# Substitutions in a minibinder against a marigold protein

The target is a reverse transcriptase zinc-binding domain-containing protein from the marigold Tagetes erecta. Its site is mostly helical and mixes aromatic and aliphatic side chains with positively charged lysines and arginines.

Target sequence: MTNVVLNIHLSEMEDQWSWSGNGANEFSSNSVKKLIENNNPAFVNGEVAWEKTLPIKVNFFCWRALINRLPTREAISRRGIIIETQACPICNSHPETVEHLLLNCPGTNMIWTSLSQWCNIPSFHVDSIRGLLDHSNNINTTTSARKKIKLIFITAMWVIWKARNDTVFNNKLWNINRLVDDVKTWSSLWINNREKNGDSMWNSWSTYMSS

Starting binder sequence: SREAMIEKAKEQIREAIRRYRNGEISAPEAFEELYDATEKIQLYGGDDDDPDYLAALEVMLKIMKGQ

Co-folded model of the target and the binder:
Amino acid sequence: MTNVVLNIHLSEMEDQWSWSGNGANEFSSNSVKKLIENNNPAFVNGEVAWEKTLPIKVNFFCWRALINRLPTREAISRRGIIIETQACPICNSHPETVEHLLLNCPGTNMIWTSLSQWCNIPSFHVDSIRGLLDHSNNINTTTSARKKIKLIFITAMWVIWKARNDTVFNNKLWNINRLVDDVKTWSSLWINNREKNGDSMWNSWSTYMSS
Amino acid sequence: SREAMIEKAKEQIREAIRRYRNGEISAPEAFEELYDATEKIQLYGGDDDDPDYLAALEVMLKIMKGQ
Repeated sequence: MTNVVLNIHLSEMEDQWSWSGNGANEFSSNSVKKLIENNNPAFVNGEVAWEKTLPIKVNFFCWRALINRLPTREAISRRGIIIETQACPICNSHPETVEHLLLNCPGTNMIWTSLSQWCNIPSFHVDSIRGLLDHSNNINTTTSARKKIKLIFITAMWVIWKARNDTVFNNKLWNINRLVDDVKTWSSLWINNREKNGDSMWNSWSTYMSS
Repeated sequence: SREAMIEKAKEQIREAIRRYRNGEISAPEAFEELYDATEKIQLYGGDDDDPDYLAALEVMLKIMKGQ
């Protein structure tokens, strides 16, 4: 019976589960499809929002973050799943919302500070995942640099999420310096190996960031 | 257990892909089943490098692109 426990519990609780789509709050497969299509960055206004440079798993992560479907403690409690605490597992001082975990948690803020220094951009503050992506698109620098910074920002959110899961499920320590290094490593790897012309540009970017 | 729930979600992925490729379920039906199963894996902190998980995401992406 446990093979359907999450689905049955989520289905039973999903009578109240809101898919913050454009009025499509129904339990049919058409309702789920409409929510995904209306909130999928790749389909909004006919524009492709997926970053081909990043792995599919990272793009799906970013999409779920944008539509508020990451299973943070606040999110699963709001869906009626009984948990002992909503507190952020990193700081223990604020409910674990997507925005808190990825953007505003004290342990996360230091990651963003280090990445801003690495990217040679001013310190910044944003209150939403969309706001983070909009910020990356509006930084006063070259178009090429803005594209790289956007990829780095998405990679950072994914690294933070994986590290949060390691903390929650595997008792791993939250190590800001290691997480910043992971962001640099993964974003550099993907930019160099997944863009048709990215190799020379990444080498220049890496040299630029080091100076 | 957490591990048992992850393994059941992986089984759900494998069955949804098999049924979709065999024409037993439609693309929207497959997408919904894969979406639910991958969400379960995320809920229980499953490995996002798992071959079943990655296969589900690839099928979901192809469906979203109309392929």

All structures and binding outcomes here are computed predictions, with no assay behind them.

The binder has 67 residues in three helices. Helix 2 lies against target Trp63, Arg64, Arg69 and Pro71, the following loop meets target Lys57 and Lys162, and helix 3 covers target Ile56 and Phe60. Each step modifies the reference, meaning the best design so far, and is compared with it.

## Step 1: Q12L/L57W

Q12L/L57W is predicted to be severely damaging and is dropped. Binder Leu57, in helix 3, nestles against target Ile56, Lys57 and Phe60. Tryptophan lies instead on target Phe60, Trp63 and Arg64, and other contacts along helix 3 disappear, suggesting that the bulky ring displaces the helix. Position 12, in helix 1, has no stable target partner either way.

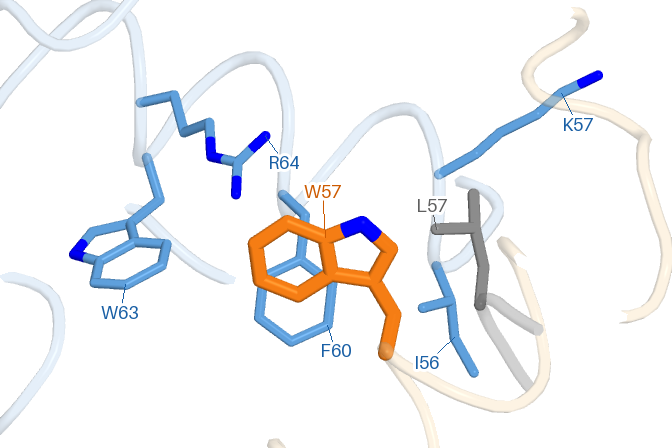
L57W is shown with the old side chain gray, the new one orange, and target Ile56, Lys57, Phe60, Trp63 and Arg64 blue. The close-ups each come from a single predicted structure, whose polar contacts are dashed; the text follows the consensus of the predictions, so the two can differ.

## Step 2: T38W/E39L/D48E

Heavy damage is predicted for T38W/E39L/D48E, so the starting design stays. In that design, binder Thr38 hydrogen-bonds to target Arg64, while Glu39 forms salt bridges with target Arg69 and Arg79, as does loop residue Asp48 with target Lys57 and Lys162. The variant cannot be placed reliably on the target, leaving the cause unresolved.

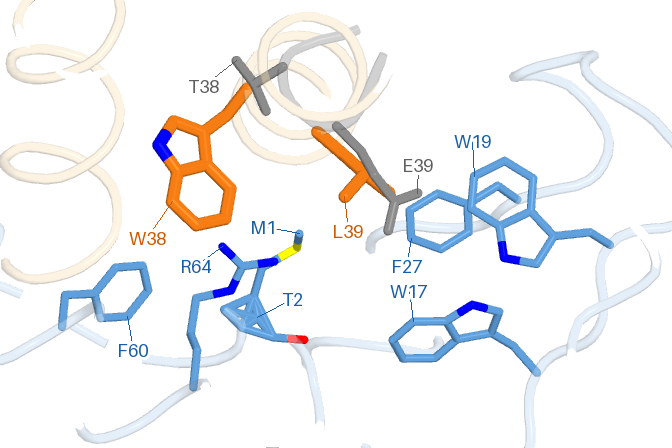
E39L and T38W appear with target residues including Trp17, Phe60 and Arg64.

## Step 3: L43M/L54Y

L43M/L54Y is predicted to be advantageous and becomes the reference. In helix 2, Met43 keeps leucine's contacts with target Pro71 and Ile76. In helix 3, position 54 moves from target Lys57 to Ile56. Better nonpolar fit is plausible, but the contacts offer no clear explanation, especially as binder Glu39 loses its bridge to target Arg69.

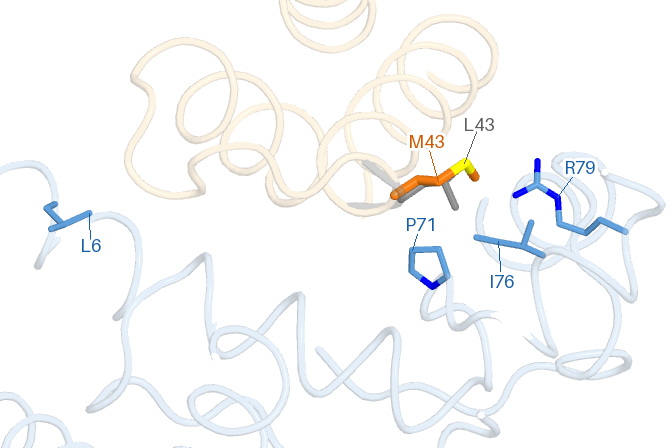
L43M is drawn with target Leu6, Pro71, Ile76 and Arg79.

## Step 4: R21H/A55M/E58Q

The prediction for R21H/A55M/E58Q is advantageous, and all three substitutions are carried forward. In helix 3, Glu58 only grazes target Ile56, whereas Gln58 rests against it. The binder also shifts, restoring contacts from Glu39 to target Arg69 and from Met64 to target Phe43. Positions 21 and 55 make no lasting contact, though indirect contributions remain possible.

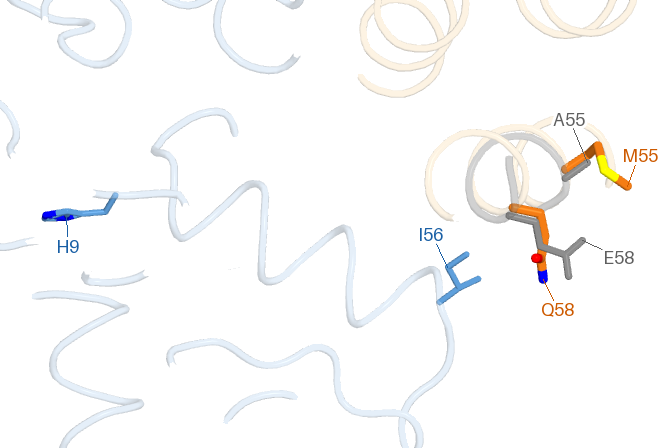
E58Q and A55M appear with target His9 and Ile56.

## Step 5: R2M/Y35H/D49E

R2M/Y35H/D49E is predicted to be damaging and is set aside. In helix 2, His35 gives up tyrosine's contact with target Val32 but hydrogen-bonds to target Arg64 and Arg69. Binder positions 2 and 49 keep their respective target partners, Phe169 and Lys57. The cost may lie elsewhere, since hydrogen bonds from Gln42 to target Arg64 and from Asp48 to target Trp158 break.

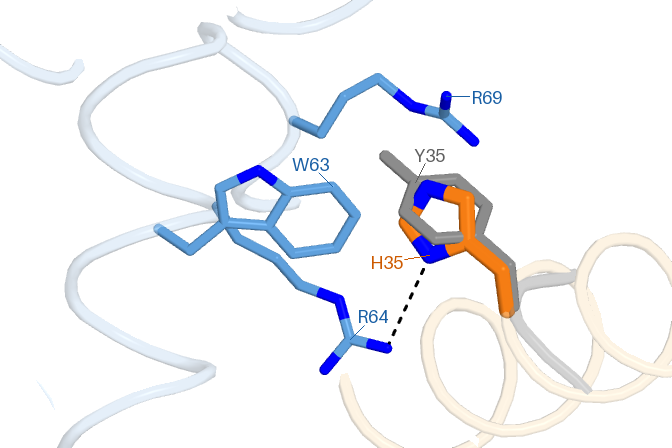
Y35H is shown with target Trp63, Arg64 and Arg69, the old binder overlaid on the new pose.

## Step 6: D48N/L57K/Q58K

Together, D48N/L57K/Q58K are predicted to be strongly damaging, and the reference stands. Neutral Asn48 loses the salt bridges to target Lys57 and Lys162 and the hydrogen bond to target Trp158. Lysine at binder position 57 loses touch with target Ile56, while position 58 retains it. Removing an acid and adding positive charges near target lysines probably creates an electrostatic mismatch.

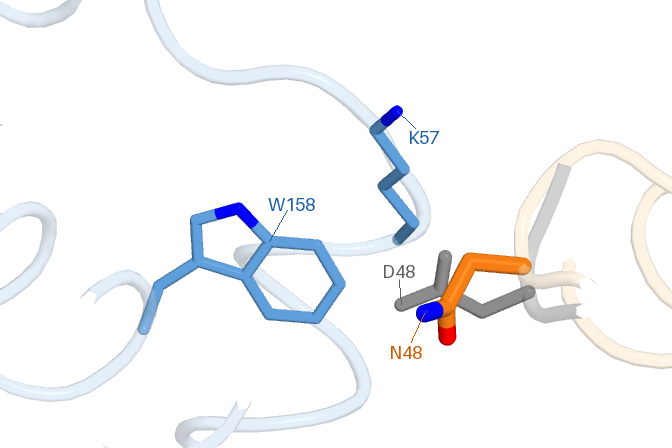
D48N appears with target Lys57 and Trp158, the old binder superimposed on the new pose.

## Step 7: F31M/T38V

F31M/T38V, both in helix 2, is predicted to be damaging and is not kept. Binder Phe31 touches target Val32, Ile36 and Trp63, but methionine holds none of them. Val38 trades threonine's hydrogen bond with target Arg64 for contact with target Phe60, which binder Leu61 and Met64 then leave. Either substitution could be responsible.

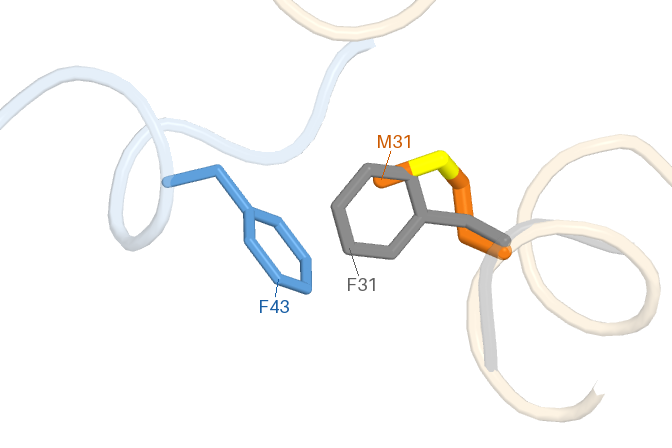
F31M is drawn with target Phe43, the old binder overlaid on the new pose.

## Step 8: Y35L/T38I

Y35L/T38I is predicted to be advantageous, giving a new reference. Leu35 preserves tyrosine's packing against target Trp63, Arg64 and Arg69, and Ile38 lies against target Arg64 instead of hydrogen-bonding to it. Arginine has a hydrocarbon stem, so nonpolar neighbours can suit it.

The shifted pose adds a salt bridge from Glu32 to target Arg69, and hydrogen bonds from Gln42 to target Trp161 and from Tyr53 to target Arg64. These may outweigh the withdrawal of binder Tyr54 and Gln58 from target Ile56.

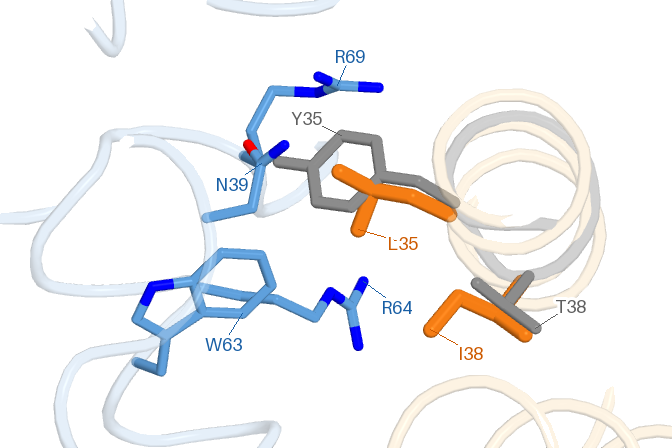
Y35L and T38I appear with target Asn39, Trp63, Arg64 and Arg69, the old binder superimposed on the new pose.

## Step 9: E32D/K65R

E32D/K65R is predicted to be tolerated but brings no gain, so the reference is unchanged. The shorter Asp32 loses the salt bridge to target Arg69, suggesting that this bridge is dispensable. Position 65, late in helix 3, has no firm contact as lysine or arginine.

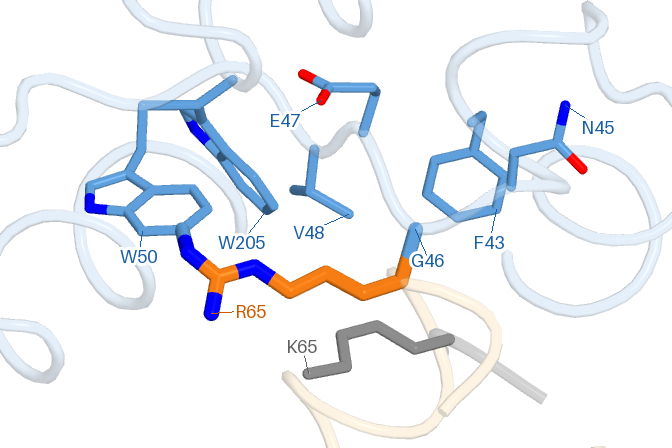
K65R is shown with target residues including Phe43, Trp50 and Trp205.

## Step 10: F31I/L35Y/D47E

Severe predicted damage rules out F31I/L35Y/D47E. Ile31 loses contact with target Trp63. The restored Tyr35 hydrogen-bonds to target Arg64 but leaves target Arg69, while Ile38 parts from target Arg64 and Gln42 from target Trp161. Loop position 47 keeps its salt bridge to target Lys162, so the helix 2 substitutions are the likelier cause.

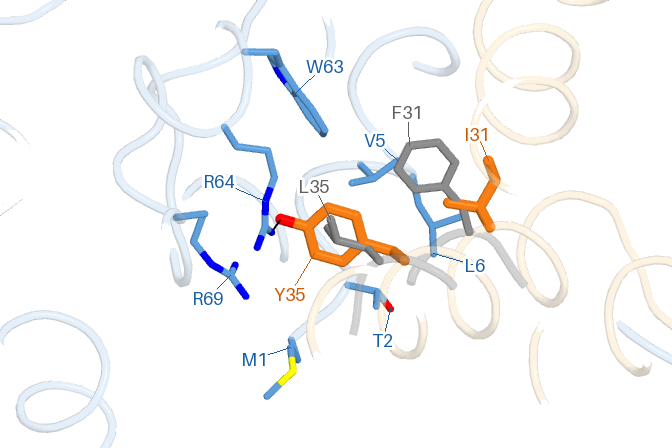
L35Y and F31I are drawn with target residues including Trp63, Arg64 and Arg69.

## Step 11: E29K/F31M/Y54E

Predicted binding is about the same with E29K/F31M/Y54E, which is not adopted. Met31 contacts target Val32 in place of Trp63, and positions 29 and 54 have no steady partner before or after. Unlike in step 7, methionine finds a nonpolar surface, a hint that its effect depends on the surrounding sequence.

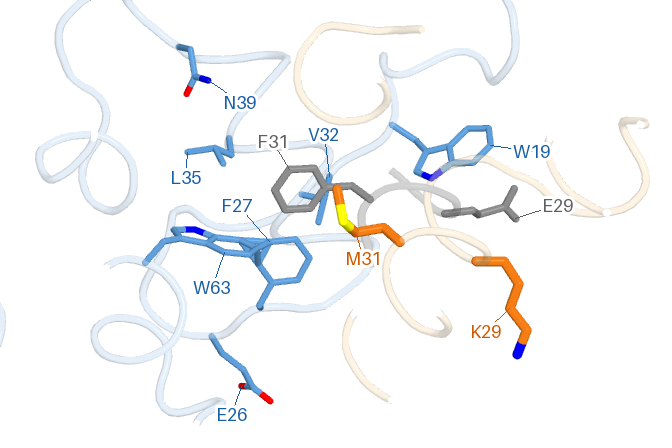
F31M and E29K appear with target residues including Val32 and Trp63.

## Step 12: E33Y/E39L

E33Y/E39L, in helix 2, is predicted to be damaging and is discarded. Leu39 still touches target Pro71 but cannot replace glutamate's salt bridges to target Arg69 and Arg79. Position 33, previously unengaged, reaches target Trp19 as tyrosine. That gain apparently fails to offset the lost charge pairing.

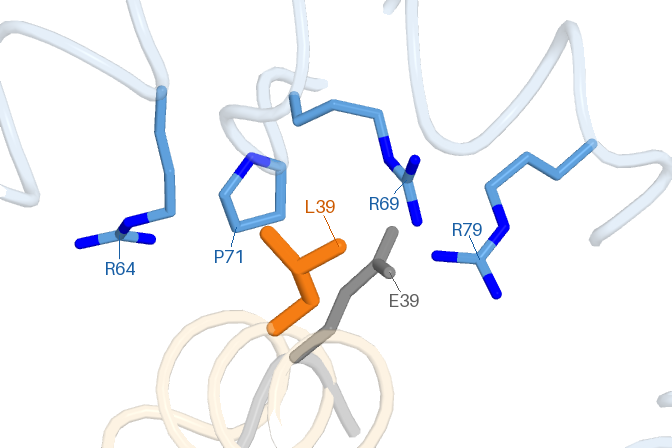
E39L is shown with target Arg64, Arg69, Pro71 and Arg79.

## Step 13: P28E/Y54E

P28E/Y54E is predicted to be tolerated, without displacing the reference. Glu28, early in helix 2, gives up proline's contact with target Val32, and position 54 remains unengaged. Binder Leu57 also slips off target Ile56, so neither lost contact appears essential here.

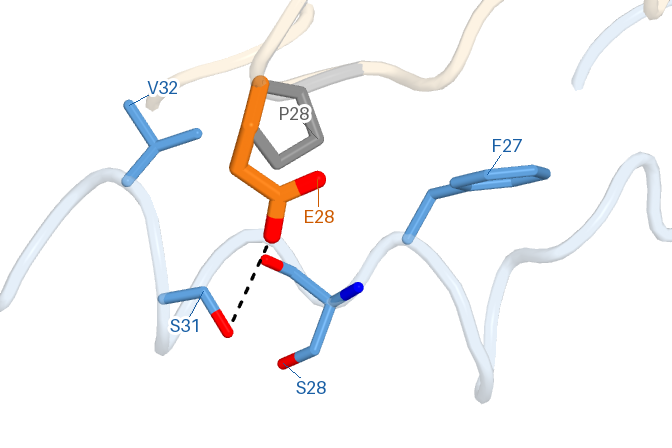
P28E appears with target Phe27, Ser28, Ser31 and Val32, the old binder overlaid on the new pose.

## Step 14: Q42M/Y54L/Q58E

Q42M/Y54L/Q58E is predicted to be highly damaging and is rejected. Met42, in helix 2, leans on target Pro71 but loses glutamine's hydrogen bonds to target Arg64 and Trp161. Leu54 makes no stable contact, and Glu58 hydrogen-bonds to target Ser11. Contacts elsewhere also break, including the hydrogen bond from Asp48 to target Trp158. Lost polarity at position 42 is a plausible cause, though it is not isolated.

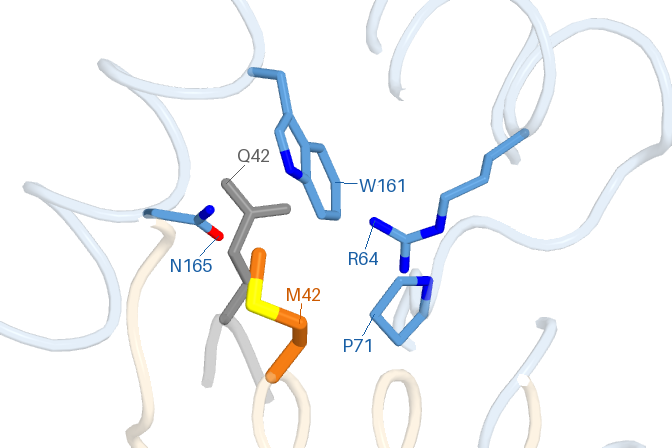
Q42M is drawn with target Arg64, Pro71, Trp161 and Asn165.

## Step 15: Q58E/K65L

The prediction for Q58E/K65L is neutral, and the reference stays. Glu58 loses a glancing contact with target Ile56, while Leu65 newly meets target Trp205 and Tyr208, so added contacts need not bring a net gain. Tolerance of Q58E here points toward the other substitutions in step 14.

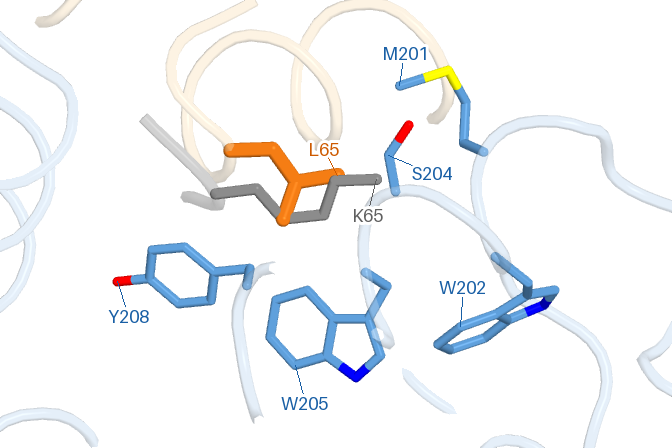
K65L is shown with target residues including Trp205 and Tyr208.

## Step 16: E32K/Q42D/M55A

E32K/Q42D/M55A is predicted to be tolerated and is not carried forward. Lys32 loses the bridge to target Arg69 and only brushes the target's Leu35, while position 55 stays unengaged. Asp42 replaces glutamine's hydrogen bonds with a salt bridge to target Arg64 and packing against target Pro71. Unlike methionine, it offers the arginine a polar partner, which may explain the difference.

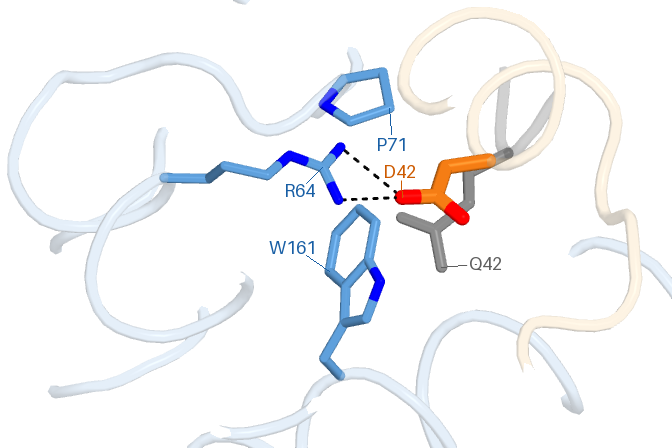
Q42D appears with target Arg64, Pro71 and Trp161.

## The final design: R21H/Y35L/T38I/L43M/L54Y/A55M/E58Q

The best design comes from step 8 and retains the substitutions of steps 3 and 4. It is predicted to bind far better than the starting design, with a confidently modelled interface.

Final binder sequence: SREAMIEKAKEQIREAIRRYHNGEISAPEAFEELLDAIEKIQMYGGDDDDPDYYMALQVMLKIMKGQ

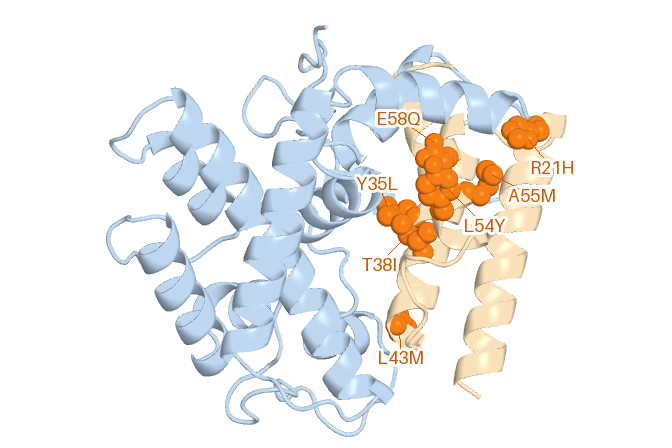
The final complex shows the target in pale blue and the binder in pale orange, with side chains that differ from the start as orange spheres.

## What this target wants from a binder

Because the substitutions come in groups, preferences at single positions are inferences. On helix 2, the predictions favor aliphatic Leu35 and Ile38 together around target Arg64, with Phe31 on target Trp63 and nonpolar Met43 beside target Pro71, Ile76 and Ile81. They also favor an acid at position 39, facing target Arg69 and Arg79, and a polar partner for target Arg64 at position 42.

In the binder's loop, the favored pattern is acidic, with Asp47, Asp48 and Asp49 facing target Lys57 and Lys162. On helix 3 it is nonpolar, with Leu57, Met60, Leu61 and Met64 around target Phe60. Binder positions 28, 29, 32, 54, 55 and 65 appear more permissive.

The predictions disfavor designs that neutralize position 39 or 48, make position 42 nonpolar, or put tryptophan or lysine at position 57. Replacing Phe31 or returning a ring to position 35 also calls for caution.